# Substitutions in a minibinder against Sigma D regulator

The target was Sigma D regulator from the Alteromonas/Salinimonas group.

Target sequence: MLDKLEQLQDQWGGHSTIVDSWLNARQQLLIHYCQLAGLNKTSVSLPEQQQVSEFCNMLMDYLSAGHFEVYELLVSDDDEGLGLKQRVYPLLSATTDSALKFNDDFATELSAVNSRRFDRELAALGEVLEDRFTLEDKLIQHMFEAHGPKHIQRAQQAKSD

Starting binder sequence: SDEFAVQAFIFYLYRQMRIAARELRQAQRDGDEEATERLAELLEELKDEYDEYRAILEAMRRR

Predicted complex (target, then binder):
């Protein structure tokens, strides 16, 4: 997961400050996910509520940035972009619903669950996030392949004007 | 889709709740009782609206 993210950052590096910041946020989210998943395996108790709340805040911020800022940059305003929206957005939406449920269940009240349930739900969230990143990476790759040269030229032209 | 737009509004409300909560904690540390009361009321209004839209989203998914 982190290795694929680094490859995408290498491909996209320097083309969009918004996309770069978003991919950095993905990296930080994954680091915290791994800390929760890895550190809790050496403990028989639930993690600290604050650690889970912080992760959930990072999760919600990442999802929100996609919805409000990034996806509209990746999806072109043409027939190809519309087709991509129609195929991908419902699937992204399903992963959002799963993340919202995780946030509802764990962001403020860990004491209502045992550690085995938390571990199972965190692992399930990891699979949901992998699915979501794959969908998002398809959007990134589409925009790079379809509009990369023209996008770079337009950005360079705007600077010289 | 309608579901995607409702999710976007839920994210907006969640962000506003976090901002209000942070400002409330700051007002409490500062001893600013007027700001504390105003921000606590705002936060409760945001929580109510968030819960309303979460319920709307869940109803949409049951269809």
């Amino acid at each position: 997961m982190l290795d694929k993210l680094e490859q995408l950052q290498d491909q996209w590096g320097g083309h969009s400050t918004i996309v770069d910041s978003w991919l950095n946020a993905r990296q930080q989210l994954l680091i915290h996910y791994c800390q929760l998943a890895g550190l809790n395996k050496t403990s028989v108790s639930l993690p600290e509520q604050q650690q889970v709340s912080e992760f959930c805040n990072m999760l919600m911020d990442y999802l929100s940035a996609g919805h409000f800022e990034v996806y509209e940059l990746l999806v072109s305003d043409d027939d190809e972009g519309l087709g991509l929206k129609q195929r991908v957005y419902p699937l992204l939406s399903a992963t959002t619903d799963s993340a919202l449920k995780f946030n509802d269940d764990f962001a403020t009240e860990l004491s209502a669950v045992n550690s085995r349930r938390f571990d199972r739900e965190l692992a399930a969230l990891g699979e949901v996030l992998e699915d979501r990143f794959t969908l998002e990476d398809k959007l990134i790759q589409h925009m790079f392949e379809a509009h990369g040269p023209k996008h770079i030229q337009r950005a360079q032209q705007a600077k010289s004007d | 889709s309608d579901e995607f737009a409702v999710q976007a509004f839920i994210f907006y409300l969640y962000r506003q709740m976090r901002i209000a909560a942070r400002e409330l904690r700051q007002a409490q540390r500062d001893g600013d009782e007027e700001a504390t009361e105003r921000l606590a009321e705002l936060l409760e209004e945001l929580k109510d609206e968030y819960d309303e839209y979460r319920a709307i989203l869940e109803a949409m998914r049951r269809r």

All structures and binding effects described here were predicted by computation, and none was measured.

## F11Y

F11, in the binder's first helix, lay against target residues M60, L63, S64, H67 and T96. With tyrosine there, the mutant was expected to be a much weaker binder than the starting sequence. No reliable complex emerged, perhaps because this largely nonpolar site accommodates an added hydroxyl poorly.

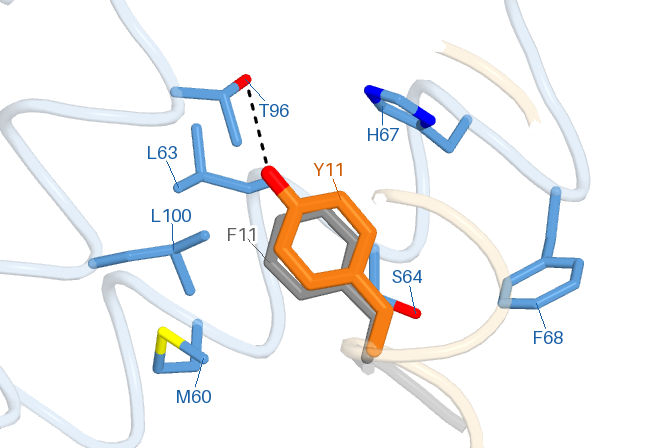
F11Y near target M60, L63, S64, H67 and T96, with the old side chain gray, the new one orange and target residues blue. Dashes in these pictures mark polar contacts in a single prediction; the text goes by what most predictions agree on, which may be fewer bonds.

## F4H/Y14V/R54S

In the first helix, F4 touched target H67, Y71 and Y89, while Y14 touched target M60 and hydrogen-bonded to N57 and N103. R54, in the second helix, met target L100 and formed a salt bridge with D104. Far weaker binding was expected of the triple mutant, which could not be placed reliably. It gave up two large aromatic rings and a charge together, so no single substitution could be blamed.

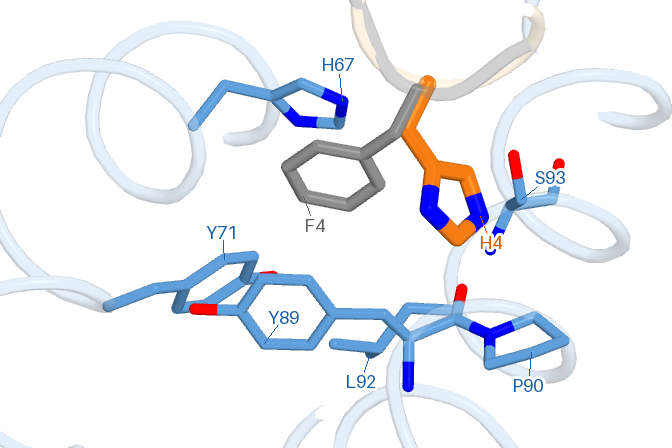
F4H, overlaid on the parent's structure, near target H67, Y71 and Y89.

## Q7N

The binder's Q7 lay along target S93 and T96, hydrogen-bonding to D97 and to both the backbone and side chain of S93. Asparagine gave a mutant expected to bind much more weakly, with no dependable position on the target. The amide remained, but a side chain one carbon shorter probably could not reach the same partners.

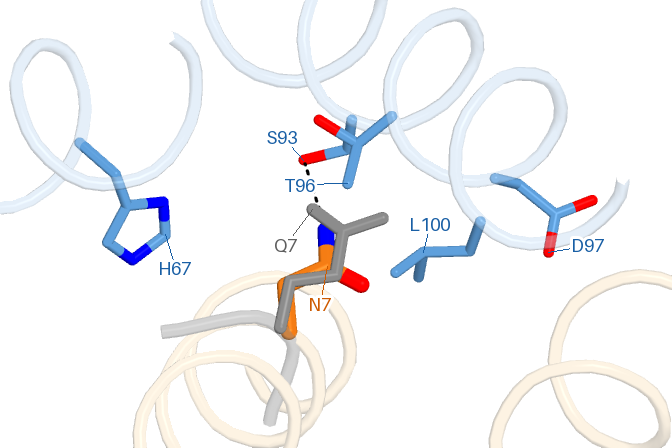
Q7N near target S93, T96 and D97.

## Y50F

Y50, in the binder's second helix, only grazed target M60, L100, N103 and D104. The phenylalanine mutant was expected to be a far weaker binder, and its placement was uncertain. Such light contacts did not explain the loss, although the missing hydroxyl suggested a polar role.

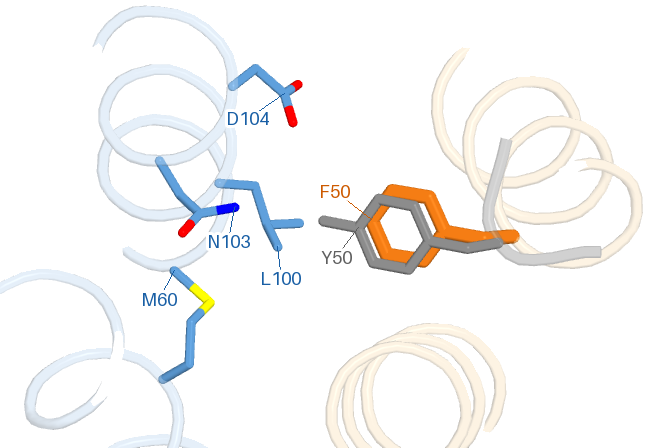
Y50F near target M60, L100, N103 and D104.

## Y14N

This mutant changed only the binder's Y14, the tyrosine that touched target M60 and hydrogen-bonded to N57 and N103. It was expected to be a stronger binder and became the parent sequence. N14 kept just the M60 contact, so the contacts offered no explanation for the gain. A smaller residue may have let the helix settle more comfortably.

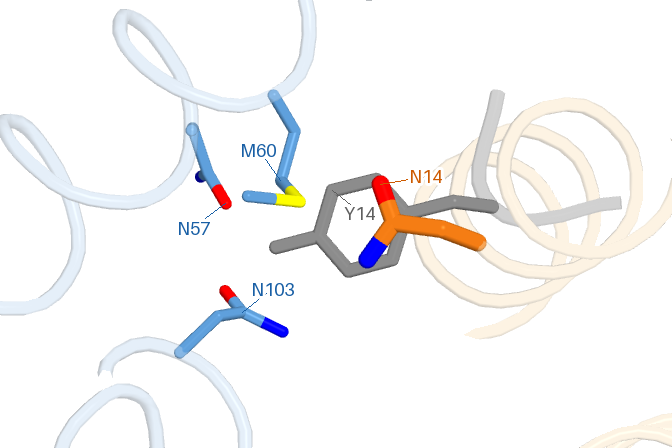
Y14N near target N57, M60 and N103.

## E3R/F11L/R18K

All three positions lay in the binder's first helix. E3 touched target S93, F11 met L63, S64, H67 and T96, and R18 rested against N57 while pairing with D61. The combination was expected to bind more weakly than the parent sequence.

R3 formed a salt bridge with target D97, K18 kept the arginine's contacts, and L11 gained M60 but lost T96. Elsewhere, binder Y12 reached target F68, but F4 lost a backbone hydrogen bond to H67, and R61 lost its A94 contact and D97 salt bridge. Leucine may have filled the site less well, or R3 may have competed for D97, but neither effect was isolated.

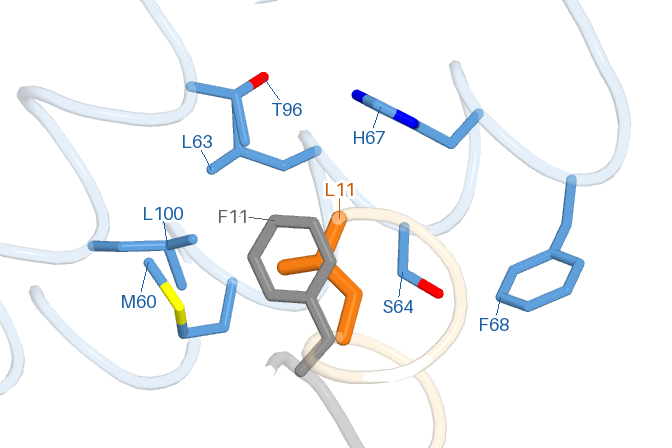
F11L near target M60, L63, S64, H67 and T96.

## R54K

In the parent sequence, R54 formed a salt bridge with target D104. Lysine was expected to make a much weaker binder. The bridge survived and binder Y50 came against D104, yet three contacts disappeared: F4's backbone hydrogen bond to target H67, R18's contact with N57 and R61's with A94. Charge alone seemed insufficient, and arginine's longer reach and broad tip may have helped orient the binder.

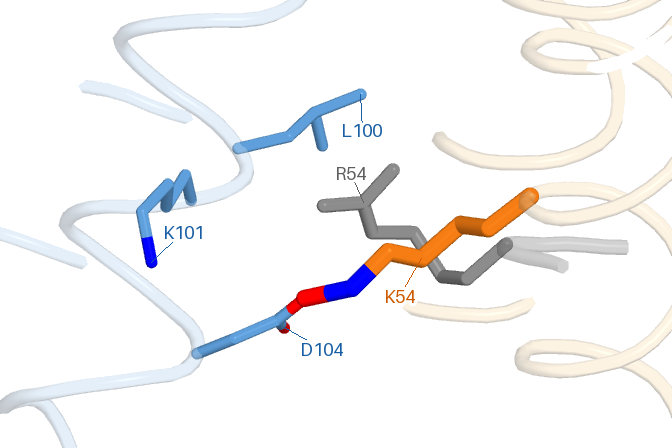
R54K near target L100, K101 and D104.

## F4W

The binder's F4 sat against target H67, Y71 and Y89, and had a backbone hydrogen bond to H67. The tryptophan mutant, expected to be a stronger binder, replaced the parent sequence. W4 retained those interactions, reached target L92 and added another hydrogen bond to H67. Its larger ring probably covered this aromatic patch more fully while offering a hydrogen-bond donor.

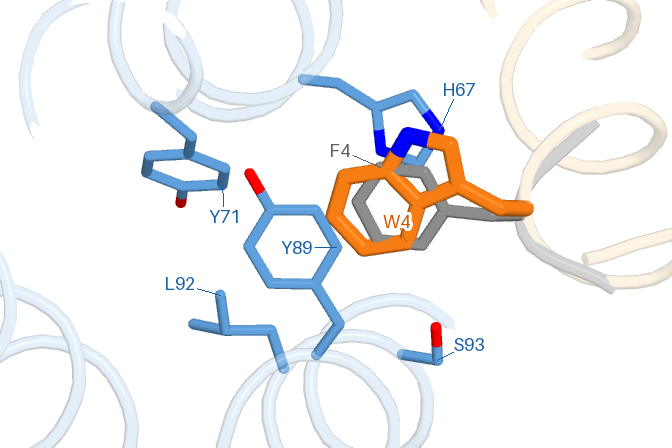
F4W near target H67, Y71, Y89 and L92.

## I10L

I10, in the binder's first helix, made a nonpolar contact with target L100. Leucine left the expected binding about the same, and the parent sequence was kept. L10 only brushed L100, suggesting that a close fit here mattered little.

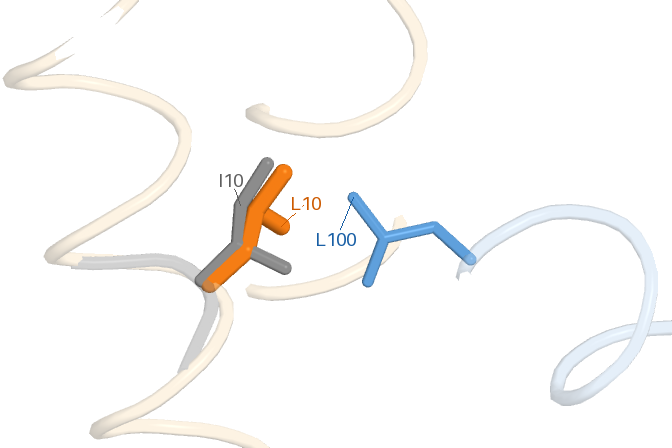
I10L beside target L100.

## Q7G

The binder's Q7 now touched target H67, S93 and T96 and still hydrogen-bonded to S93. A much weaker binder was expected from the glycine substitution. G7 had only a faint contact with H67, and a new contact between binder R54 and target L100 did not compensate. As with asparagine, lost reach was the likely cause, and glycine may also have loosened the helix.

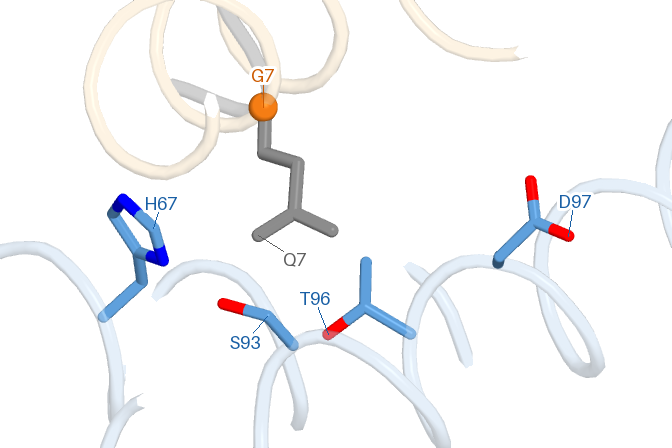
Q7G near target H67, S93, T96 and D97.

## E3N

E3, near the binder's N-terminus, made only glancing contact with target S93. The asparagine mutant was expected to bind about as well as the parent sequence and was not carried forward. N3 remained just as peripheral. Binder Q7 gained a hydrogen bond to target D97, and R61 gained hydrogen bonds to S93, but these brought no clear predicted benefit.

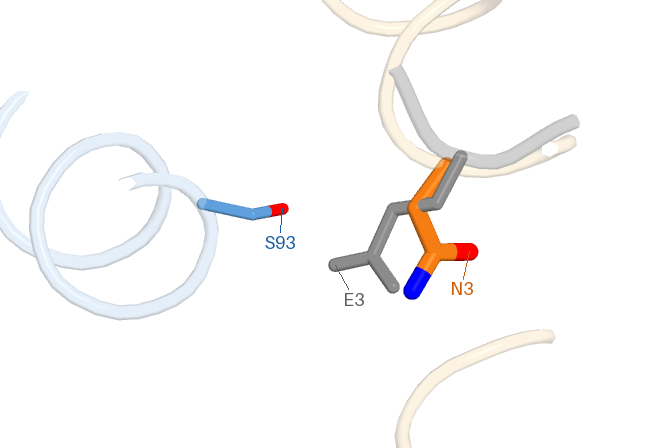
E3N beside target S93.

## A8G/E58L/R61K

A8, in the first helix, touched target F68. In the second helix, E58 had no consistent partner, while R61 lay against target A94 and formed a salt bridge with D97. Together the substitutions were expected to give a stronger binder, and all three entered the parent sequence.

G8 traded the F68 contact for a backbone hydrogen bond to target H67, and L58 still had no lasting contact. K61 kept the D97 bridge and hydrogen-bonded to target S93, while binder Q7 gained a bond to D97. Glycine may have allowed a closer approach, and leucine removed a negative charge near an acidic stretch of the target, but their shares could not be separated from lysine's.

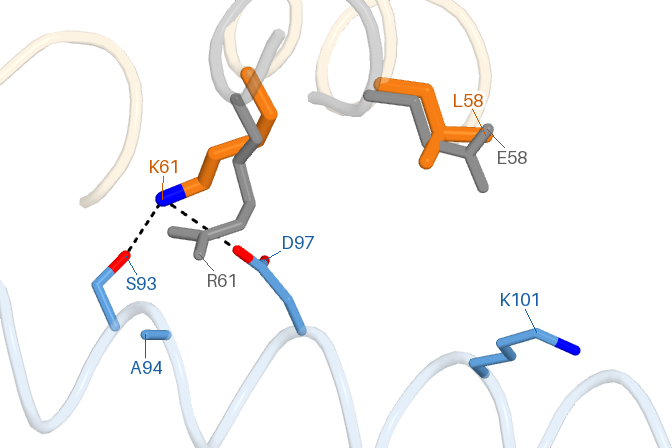
R61K and E58L near target S93, A94, D97 and K101.

## Q7A

Here the binder's Q7 hydrogen-bonded to target S93 and D97 and also touched T96. With alanine, the mutant was expected to be a far weaker binder. A7 made no hydrogen bonds and scarcely reached H67 and T96. Since alanine favors helices, the loss pointed to glutamine's long polar side chain as the feature that all three replacements lacked.

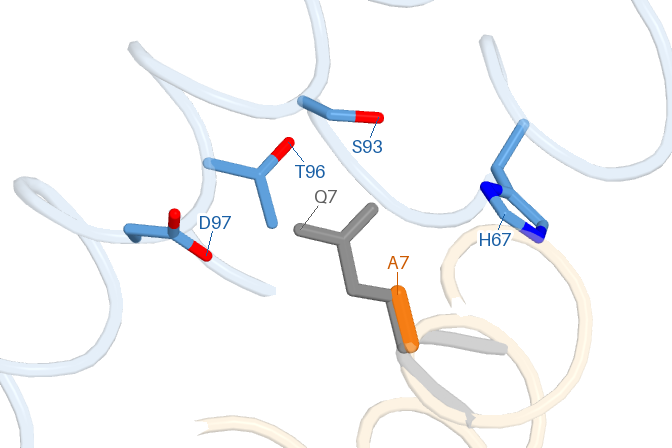
Q7A near target H67, S93, T96 and D97.

## K61E

K61, near the binder's C-terminus, hydrogen-bonded to target S93 and formed a salt bridge with D97. Reversing its charge produced little change in expected binding, so the parent sequence stood. E61 lost both bonds and placed its negative charge against D97. A side chain at the end of a helix may be mobile and solvated enough to tolerate that.

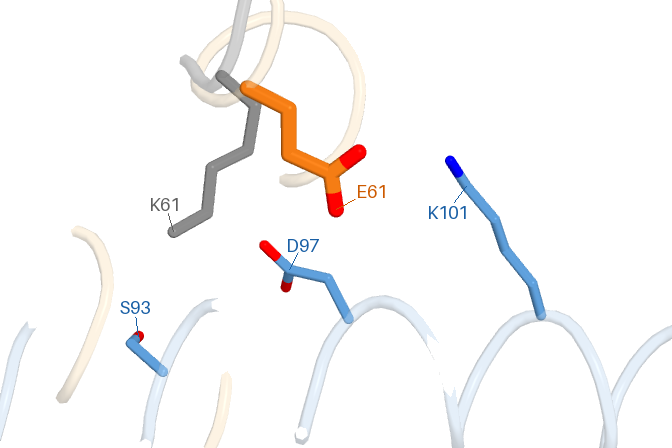
K61E near target S93, D97 and K101.

## Y50E

By this stage, the binder's Y50 hydrogen-bonded to target D104. Glutamate was expected to yield a much weaker binder. E50 held no lasting contact and was probably repelled by the aspartate. Neither glutamate nor phenylalanine can normally donate a side-chain hydrogen bond, so both results were consistent with a need for the tyrosine hydroxyl.

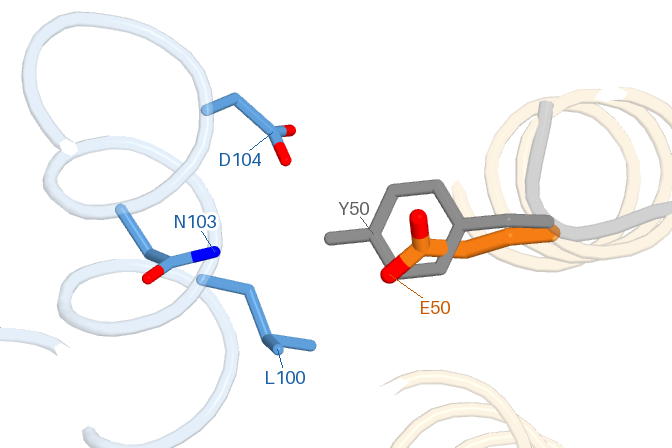
Y50E near target L100, N103 and D104.

## F11Y in a later parent sequence

The binder's F11 now lay among target L63, S64, H67, F68 and T96. Once again, the tyrosine mutant was expected to be a far weaker binder. Y11 kept all those neighbors and hydrogen-bonded to T96, but binder G8 lost its backbone bond to target H67. The new bond probably did not repay the cost of burying a hydroxyl in a snug site.

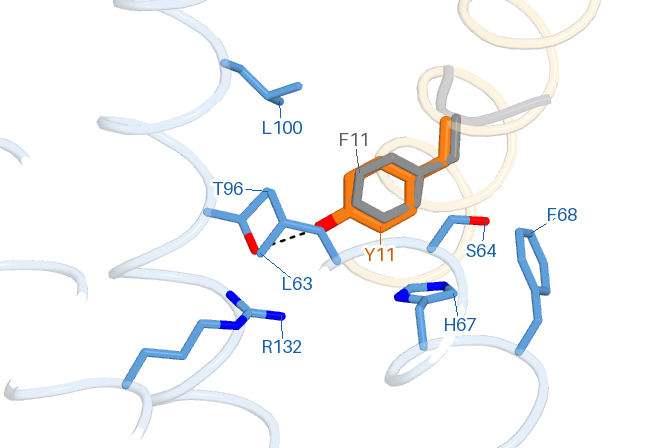
F11Y near target L63, S64, H67, F68 and T96.

## The resulting design

The best design carried F4W, A8G, Y14N, E58L and R61K. It was expected to be a much stronger binder than the starting sequence, and its interface was modelled with confidence.

Final binder sequence: SDEWAVQGFIFYLNRQMRIAARELRQAQRDGDEEATERLAELLEELKDEYDEYRAILLAMKRR

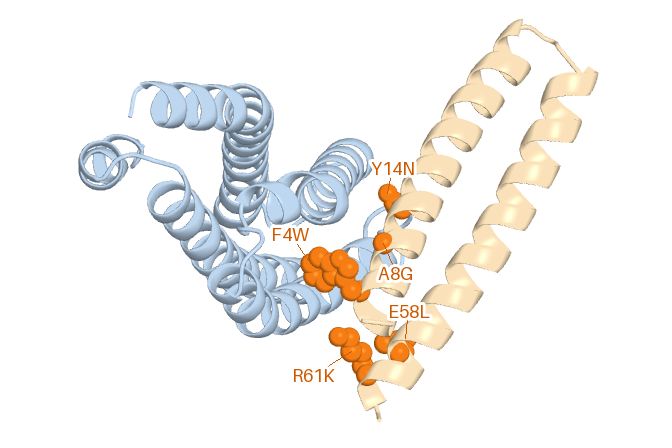
The final complex, with the target pale blue, the binder pale orange and the changed side chains as orange spheres.

## What the predictions favored for this target

The predictions favored two aromatic anchors on the binder's first helix: tryptophan at position 4, against target H67, Y71, Y89 and L92, and phenylalanine at 11, among L63, S64, H67, F68 and T96. Between them, glutamine at 7 supplied the reach to bond with target S93 and D97. On the second helix, the favored residues were tyrosine at 50 and arginine at 54, both engaging target D104.

Asparagine was preferred to tyrosine at binder position 14, while G8, L58 and K61 were supported only as a group. Binder R15 and R18 paired with target D61 but were never tested alone, and positions 3, 10 and 61 tolerated the single substitutions tried. The changes to avoid, by these predictions, were a hydroxyl at 11, a shorter side chain at 7, loss of the tyrosine at 50 and lysine at 54.